# Reading a minibinder's interface with a phage-related protein

The target is a phage-related protein from Pseudomonadota, possibly a single domain of it, and the binder is an 86-residue minibinder. All structures and binding outcomes here are computed rather than measured.

Target sequence: MSNAPKITINSAVETRTVTTSKGLPKAIYSQRATLETEAMRIQIEVECDGPDKGYPVGTVKEWDLVTDLVPGRFGVELARRMTLVDPQAGKAPQRQAA

Starting design: SEFERARRRAIRFLRSNGFEVAEKPDGRLAARPKDPSSGLYPLAATPEQPRENGILIILVNLRRREYIMILVTAEGERPYFGRLPQ

Folding the sequences together gives this model.
Amino acid sequence: MSNAPKITINSAVETRTVTTSKGLPKAIYSQRATLETEAMRIQIEVECDGPDKGYPVGTVKEWDLVTDLVPGRFGVELARRMTLVDPQAGKAPQRQAA
Amino acid sequence: SEFERARRRAIRFLRSNGFEVAEKPDGRLAARPKDPSSGLYPLAATPEQPRENGILIILVNLRRREYIMILVTAEGERPYFGRLPQ
């Protein structure tokens, strides 16, 4: 019924190193991606857990925004990692088949 | 920086629209309505920043199954409307 935001993966996994608050190095792995809705199309980054954990370039996913609403100390917050699911082309009006 | 200006604009925007804002230890923003009966869930974006040097704010209304995405940059706010799946 609704249009979930669409995510298209535009790059291989890219690595950058940041320094933690304790002064230790930490690697951040991410892919450049396009977030698209009916009304907007913007470039974002999608973080992943390692150099081998990204999606192939050209992969199309949907952002499961509701799943990423999590409880926090201040209120409802957005999860740190995006939950991406396969687009349900031909998804019937029914729930996901088990 | 341009990102820092966008971040301050996002905080002002949220506060002007009836939300309390907190800065989390990891640098992200959290927001909540001053009126808890409003049914709105302001989610200040980023697990990842938009590459346009901005902050993505997401306001979710679970009761109406609607959301508004607002890209906030140093230059202003660009709102986009959508509906939640389910």
């Amino acid at each position: 019924m609704s249009n979930a935001p669409k995510i298209t993966i535009n790059s291989a996994v890219e690595t950058r190193t940041v320094t933690t608050s304790k002064g230790l190095p930490k690697a951040i792995y991410s892919q450049r991606a396009t977030l698209e809705t009916e009304a907007m199309r913007i470039q974002i980054e999608v973080e992943c857990d390692g150099p081998d954990k990204g999606y192939p370039v050209g992969t199309v996913k949907e952002w499961d925004l509701v799943t990423d609403l999590v409880p926090g100390r201040f209120g409802v917050e957005l999860a740190r990692r995006m939950t991406l699911v396969d687009p349900q082309a031909g998804k019937a009006p029914q729930r996901q088949a088990a | 920086s341009e990102f820092e200006r966008a971040r301050r604009r996002a905080i002002r925007f949220l506060r002007s629209n009836g939300f309390e804002v907190a800065e989390k230890p990891d640098g992200r923003l959290a927001a909540r309505p001053k009126d808890p009966s409003s049914g709105l869930y302001p989610l200040a974006a980023t697990p990842e920043q938009p590459r346009e040097n901005g902050i993505l704010i997401i306001l979710v209304n679970l009761r109406r199954r609607e959301y508004i995405m607002i890209l906030v940059t140093a230059e202003g706010e660009r709102p986009y409307f959508g509906r939640l799946p389910q």

How does this design sit? Its first two strands gather around the target's F74 and E77. The binder's L43, I58, V60 and Y67 meet a hydrophobic surface that includes the target's W63, L65, L69, V76 and L78, while the binder's tail reaches the target's A4, L65 and V66.

Each step is compared with the reference, the best design so far. Replacements are always in the binder, and the reference stays unless a step improves on it.

## 1. What does R32F do?

The binder's R32, on strand 2, lies against the target's F74 and hydrogen-bonds to its backbone. Phenylalanine here is predicted to diminish binding sharply, and no reliable complex emerges. A ring could still pack but cannot donate a hydrogen bond, which may be what this site needs.

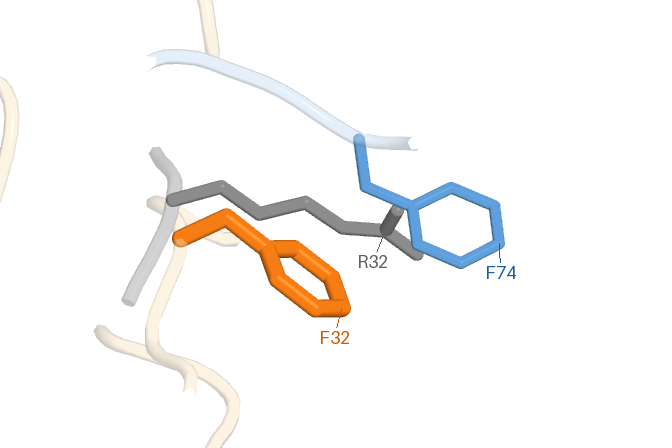
R32F beside the target's F74, with the old side chain gray, the new one orange and target residues blue. Only one of the repeated predictions is pictured each time, with dashes for its possible hydrogen bonds; the text follows the consensus of the predictions, so the two can differ.

## 2. How does A31V fare?

Next door, the binder's A31 only grazes the target's F74 and V76. Valine is predicted to boost binding, and it joins the reference. It touches those residues just as lightly, and the binder's R28 even loses a hydrogen bond to the target's L78 backbone. The contacts don't explain the gain, though valine's preference for strands may steady the fold.

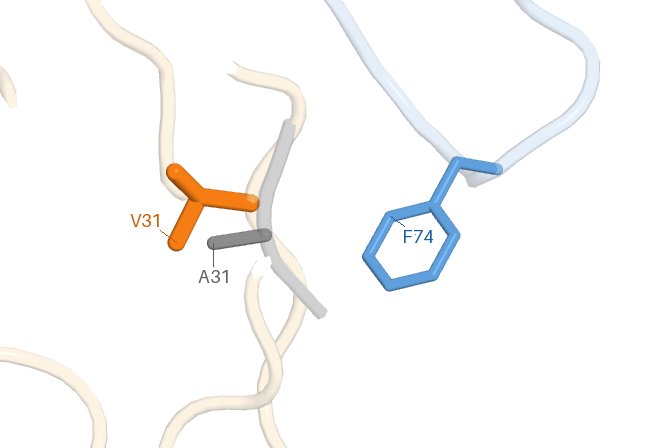
A31V near the target's F74.

## 3. What comes of V31S/R51K/L71E?

All three binder residues sit at the margins: V31 by the target's F74 and V76, loop residue R51 by its Q43, and strand 5's L71 by its I42. Predicted binding is greatly diminished, with no dependable pose. Making two hydrophobic strand residues polar could unsettle the fold, but this step cannot single out a cause.

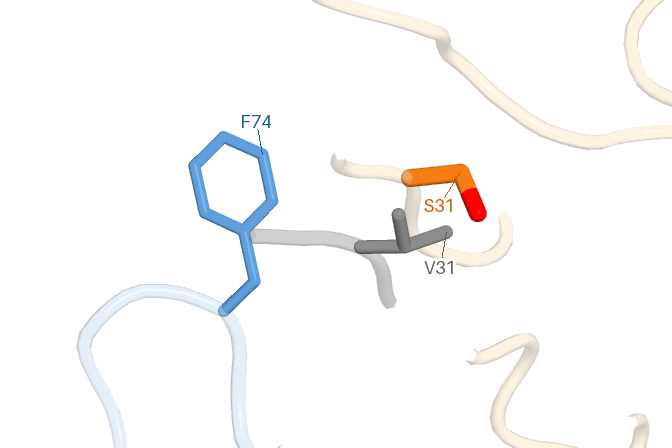
V31S, one of this step's replacements, near the target's F74.

## 4. What happens with L84V?

In the binder's tail, L84 rests on the target's helical L65 and V66. The replacement is predicted to diminish binding. Valine keeps V66 but loses L65, so it seems too short to cover this hydrophobic patch.

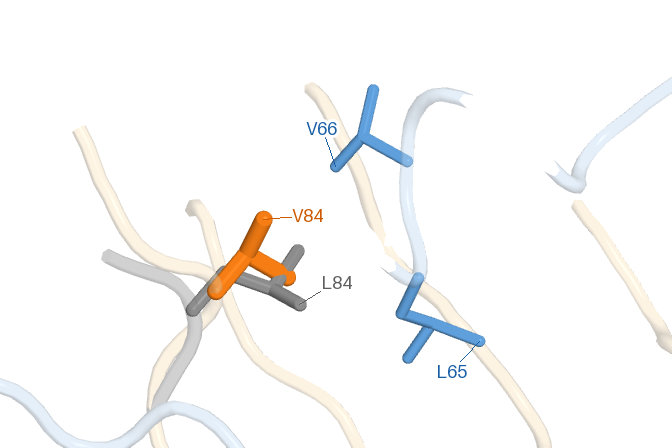
L84V with the target's L65 and V66.

## 5. What is the effect of R65K?

The binder's R65, on strand 5, has no lasting contact with the target. Although it keeps the charge, lysine is predicted to diminish binding. It makes no steady contact either. Elsewhere the binder gains polar contacts while its M69 leaves the target's L35, shifts that offer no clear explanation.

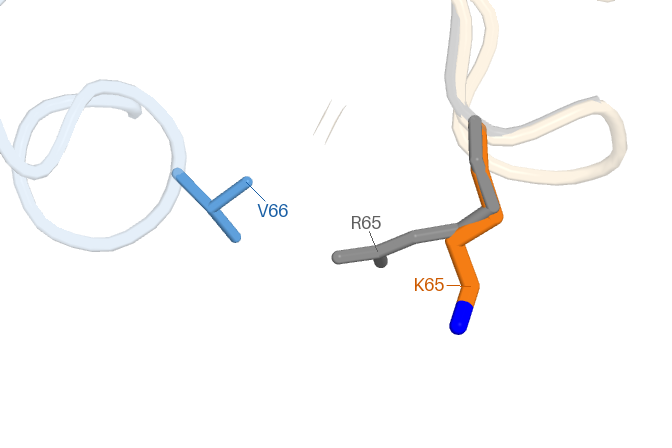
R65K with the target's V66.

## 6. How does L84E compare?

Return to the binder's L84, lying on the target's L65 and V66. With glutamate, predicted binding diminishes steeply and no trustworthy pose remains. A carboxylate is costly to strip of water, and these target side chains offer it no partner. Together with valine, this suggests a need for both reach and hydrophobicity.

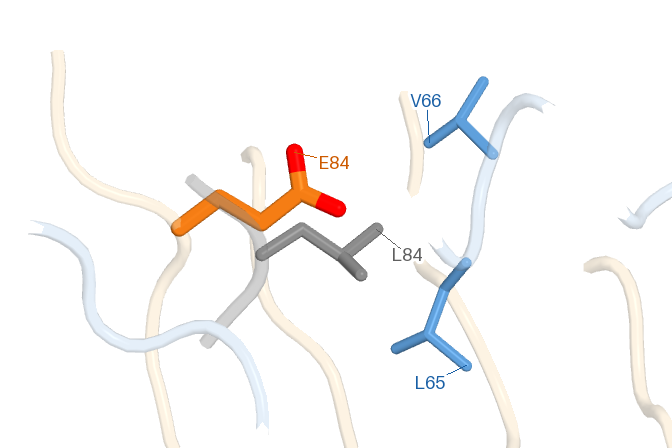
L84E beside the target's L65 and V66.

## 7. What does R51K do alone?

The binder's R51 just brushes the target's Q43. Lysine is predicted to leave binding about the same, and arginine stays. The new side chain lightly touches the target's E45, and either positive residue seems acceptable. The loss in step 3 therefore more likely involves V31S, L71E or both.

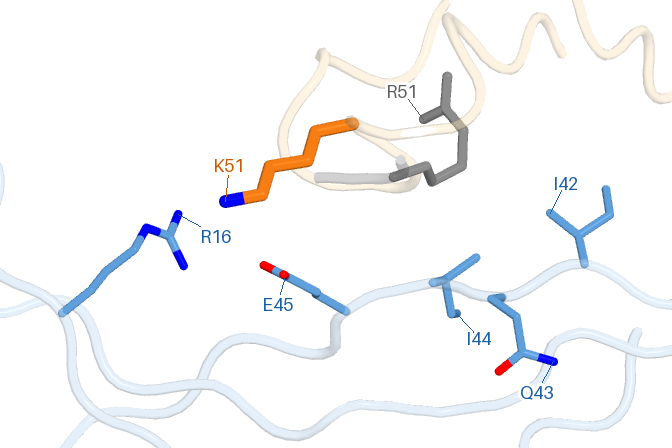
R51K among the target's R16, I42, Q43, I44 and E45.

## 8. What follows from A45E?

On strand 3, the binder's A45 is in faint contact with the target's L78. This replacement is predicted to diminish binding. Glutamate barely reaches L78 too, and a salt bridge gained between the binder's R51 and the target's E45 does not compensate. A larger, acidic residue may fit poorly near the target's L78 and E77.

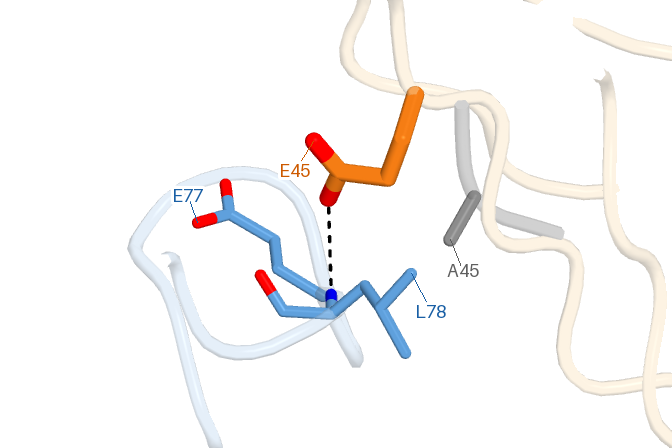
A45E by the target's E77 and L78, with the old binder laid onto the new pose.

## 9. Where does Y67E lead?

The binder's Y67, on strand 5, packs against the target's P5 and L65. Glutamate is predicted to diminish binding severely, leaving no credible pose. The likely reason is that a broad ring suits these nonpolar neighbors, while a charged group covers them poorly.

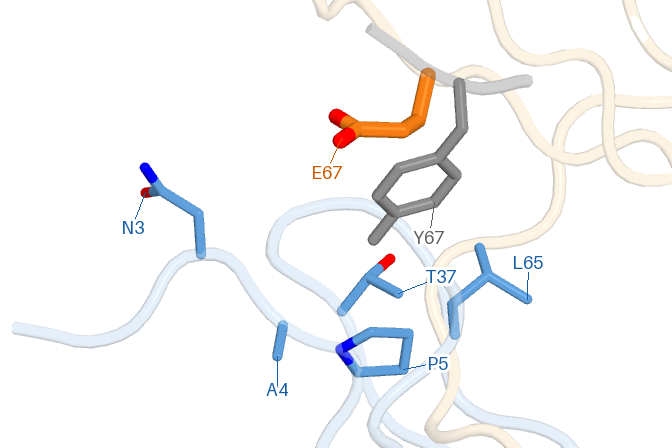
Y67E near the target's N3, A4, P5, T37 and L65, with the variant laid onto the earlier design's pose.

## 10. What does P47S change?

The binder's P47 sits in strand 3 without steadily touching the target. Serine is predicted to boost binding and is carried forward. It skims the target's L78, and the binder's R51 gains a salt bridge with the target's E45, although some packing on the target's P5 and L65 is lost. Proline lacks a backbone NH and restricts a strand's shape, so removing it may help the strand settle.

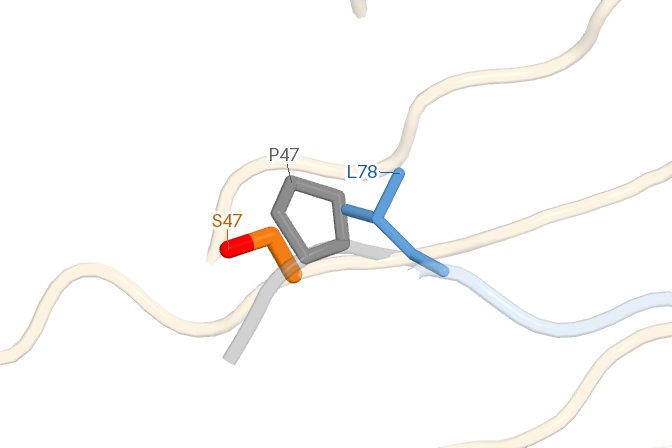
P47S near the target's L78.

## 11. How does A45Q turn out?

In this reference, the binder's A45 nestles against the target's E77 and L78. A large drop in predicted binding follows. Glutamine holds no steady target contact, and packing gained elsewhere fails to make up for it. Since glutamine is neutral, size may matter here apart from charge.

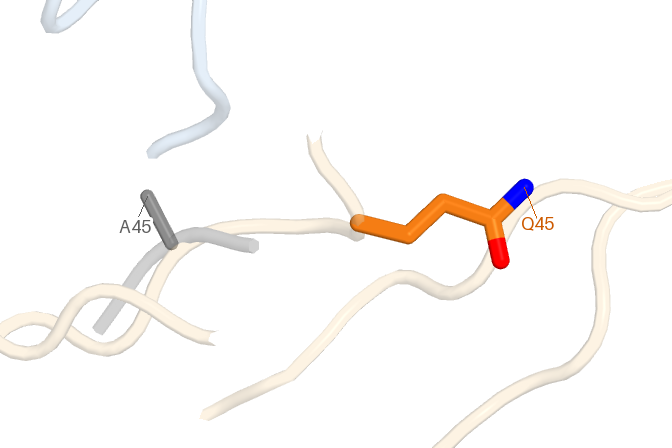
A45Q, with the old binder laid onto the new pose and no target residue close enough to draw.

## 12. What results from L43M/A45L/L56R?

The binder's L43 lies on the target's V76, its A45 on E77 and L78, and its strand 4 residue L56 on I42. Together the replacements are predicted to diminish binding greatly. M43 adds the target's L69, L45 keeps only L78, and R56 merely grazes I42, Q43 and I44. Crowding at 45 or lost hydrophobic packing at 56 could be responsible, but neither is isolated.

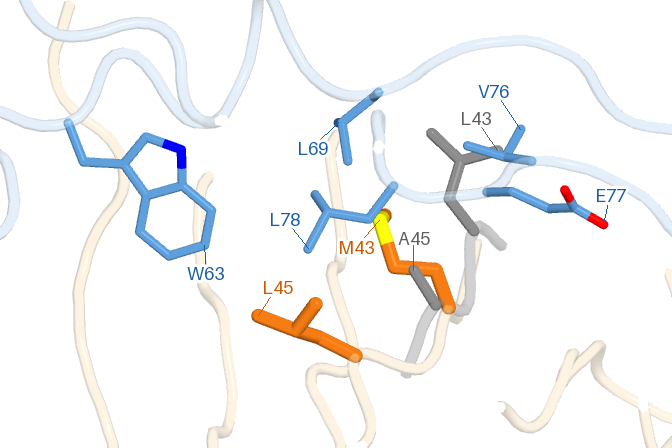
A45L and L43M among the target's W63, L69, V76, E77 and L78, with the old binder laid onto the new pose.

## 13. What about P25Y/A44K/I58Y?

The binder's loop residue P25 makes no steady target contact, A44 grazes the target's V76, and I58, on strand 4, sits against the target's W63, L65 and L78. Predicted binding is heavily diminished, and no convincing pose is found. Tyrosine may overfill the hydrophobic site at 58, though either companion could also be at fault.

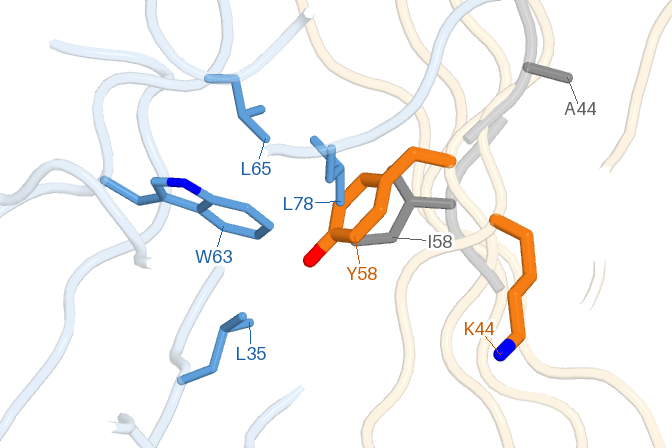
I58Y and A44K with the target's L35, W63, L65 and L78.

## 14. What does S47R bring?

The binder's S47 only skims the target's L78. Arginine is predicted to diminish binding. Yet it packs against the target's L78 and M82, and the binder's Y67 gains a hydrogen bond to the target's N3 backbone. Lost packing on the target's R80 and A39 may offset this, but the contacts leave the reason uncertain.

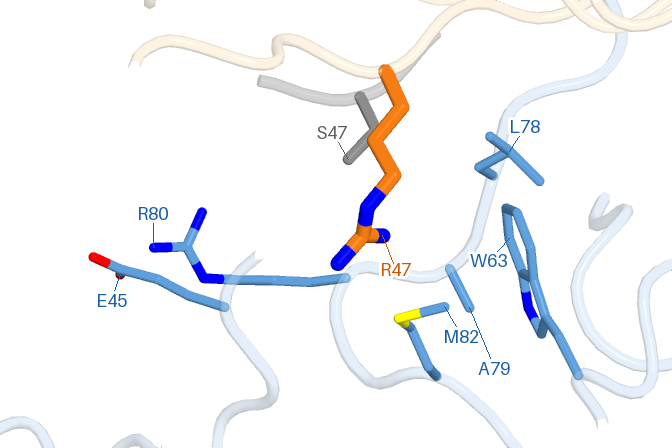
S47R among the target's E45, W63, L78, A79, R80 and M82.

## 15. How does A45D behave?

Consider again the binder's A45, against the target's E77 and L78. Aspartate is predicted to diminish binding by a wide margin. It loses E77 and scarcely touches L78. Every substitute tried here is larger than alanine, which suggests a tight space, and an acid may also be repelled by E77.

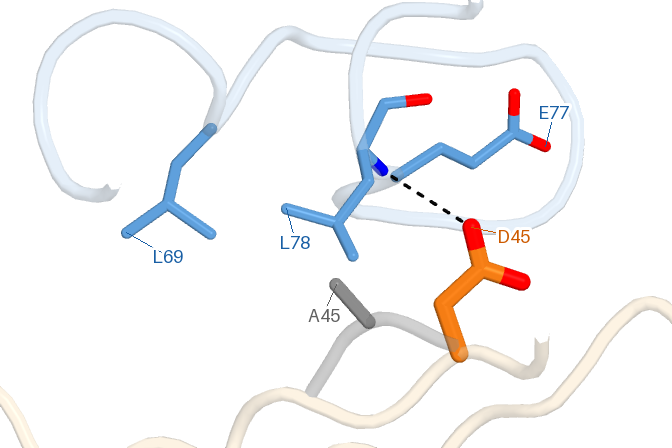
A45D near the target's L69, E77 and L78.

## 16. What is the result of S47R/Q49T/M69L?

The binder's S47 skims the target's L78, its Q49 hydrogen-bonds to the target's E45 backbone, and its M69, on strand 5, rests on the target's M40 and W63. The combination is predicted to boost binding and becomes the reference.

R47 now bonds to that E45 backbone and packs on the target's M82. T49 lightly touches the target's I42, Q43 and I44, while L69 keeps M40 but loses W63. Because S47R alone was unfavorable, the gain appears to need at least one companion. Perhaps the shorter threonine frees the E45 backbone for arginine, but the separate contributions are unknown.

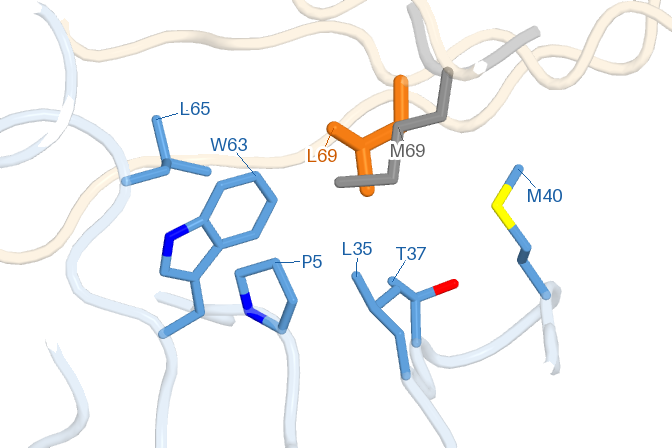
M69L, one of this step's replacements, among the target's P5, L35, T37, M40, W63 and L65.

## What does this target want from a binder?

The best design comes from step 16 and carries A31V/P47R/Q49T/M69L relative to the start. It is predicted to bind far better than the starting design, with a confidently modelled interface.

Final design: SEFERARRRAIRFLRSNGFEVAEKPDGRLAVRPKDPSSGLYPLAATRETPRENGILIILVNLRRREYILILVTAEGERPYFGRLPQ

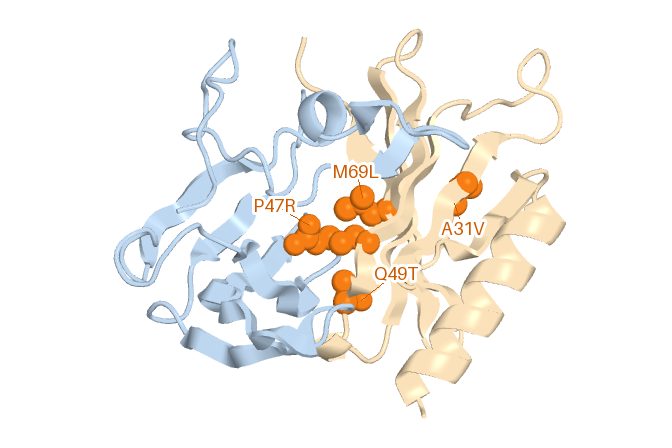
The whole final complex, with the target pale blue, the binder pale orange and side chains that differ from the start as orange spheres.

The predictions favor hydrophobic coverage bordered by hydrogen bonds and salt bridges. Single replacements give the clearest support for arginine at binder position 32 by the target's F74, a small alanine at 45 against its E77 and L78, tyrosine at 67 over its P5 and L65, and leucine at 84 on its L65 and V66. Valine at 31 and arginine at 65 are also preferred, probably for indirect reasons.

With less direct evidence, the final model favors aliphatic residues at binder positions 43, 56, 58, 60 and 69, and positive side chains at 24, 28 and 51 facing the target's E77, E45 and E14. At 47, serine is preferred to proline, and arginine is favored only as tested with T49 and L69.

The predictions argue against enlarging position 45, placing acids at 67 or 84, shortening 84, or trading R32 for phenylalanine.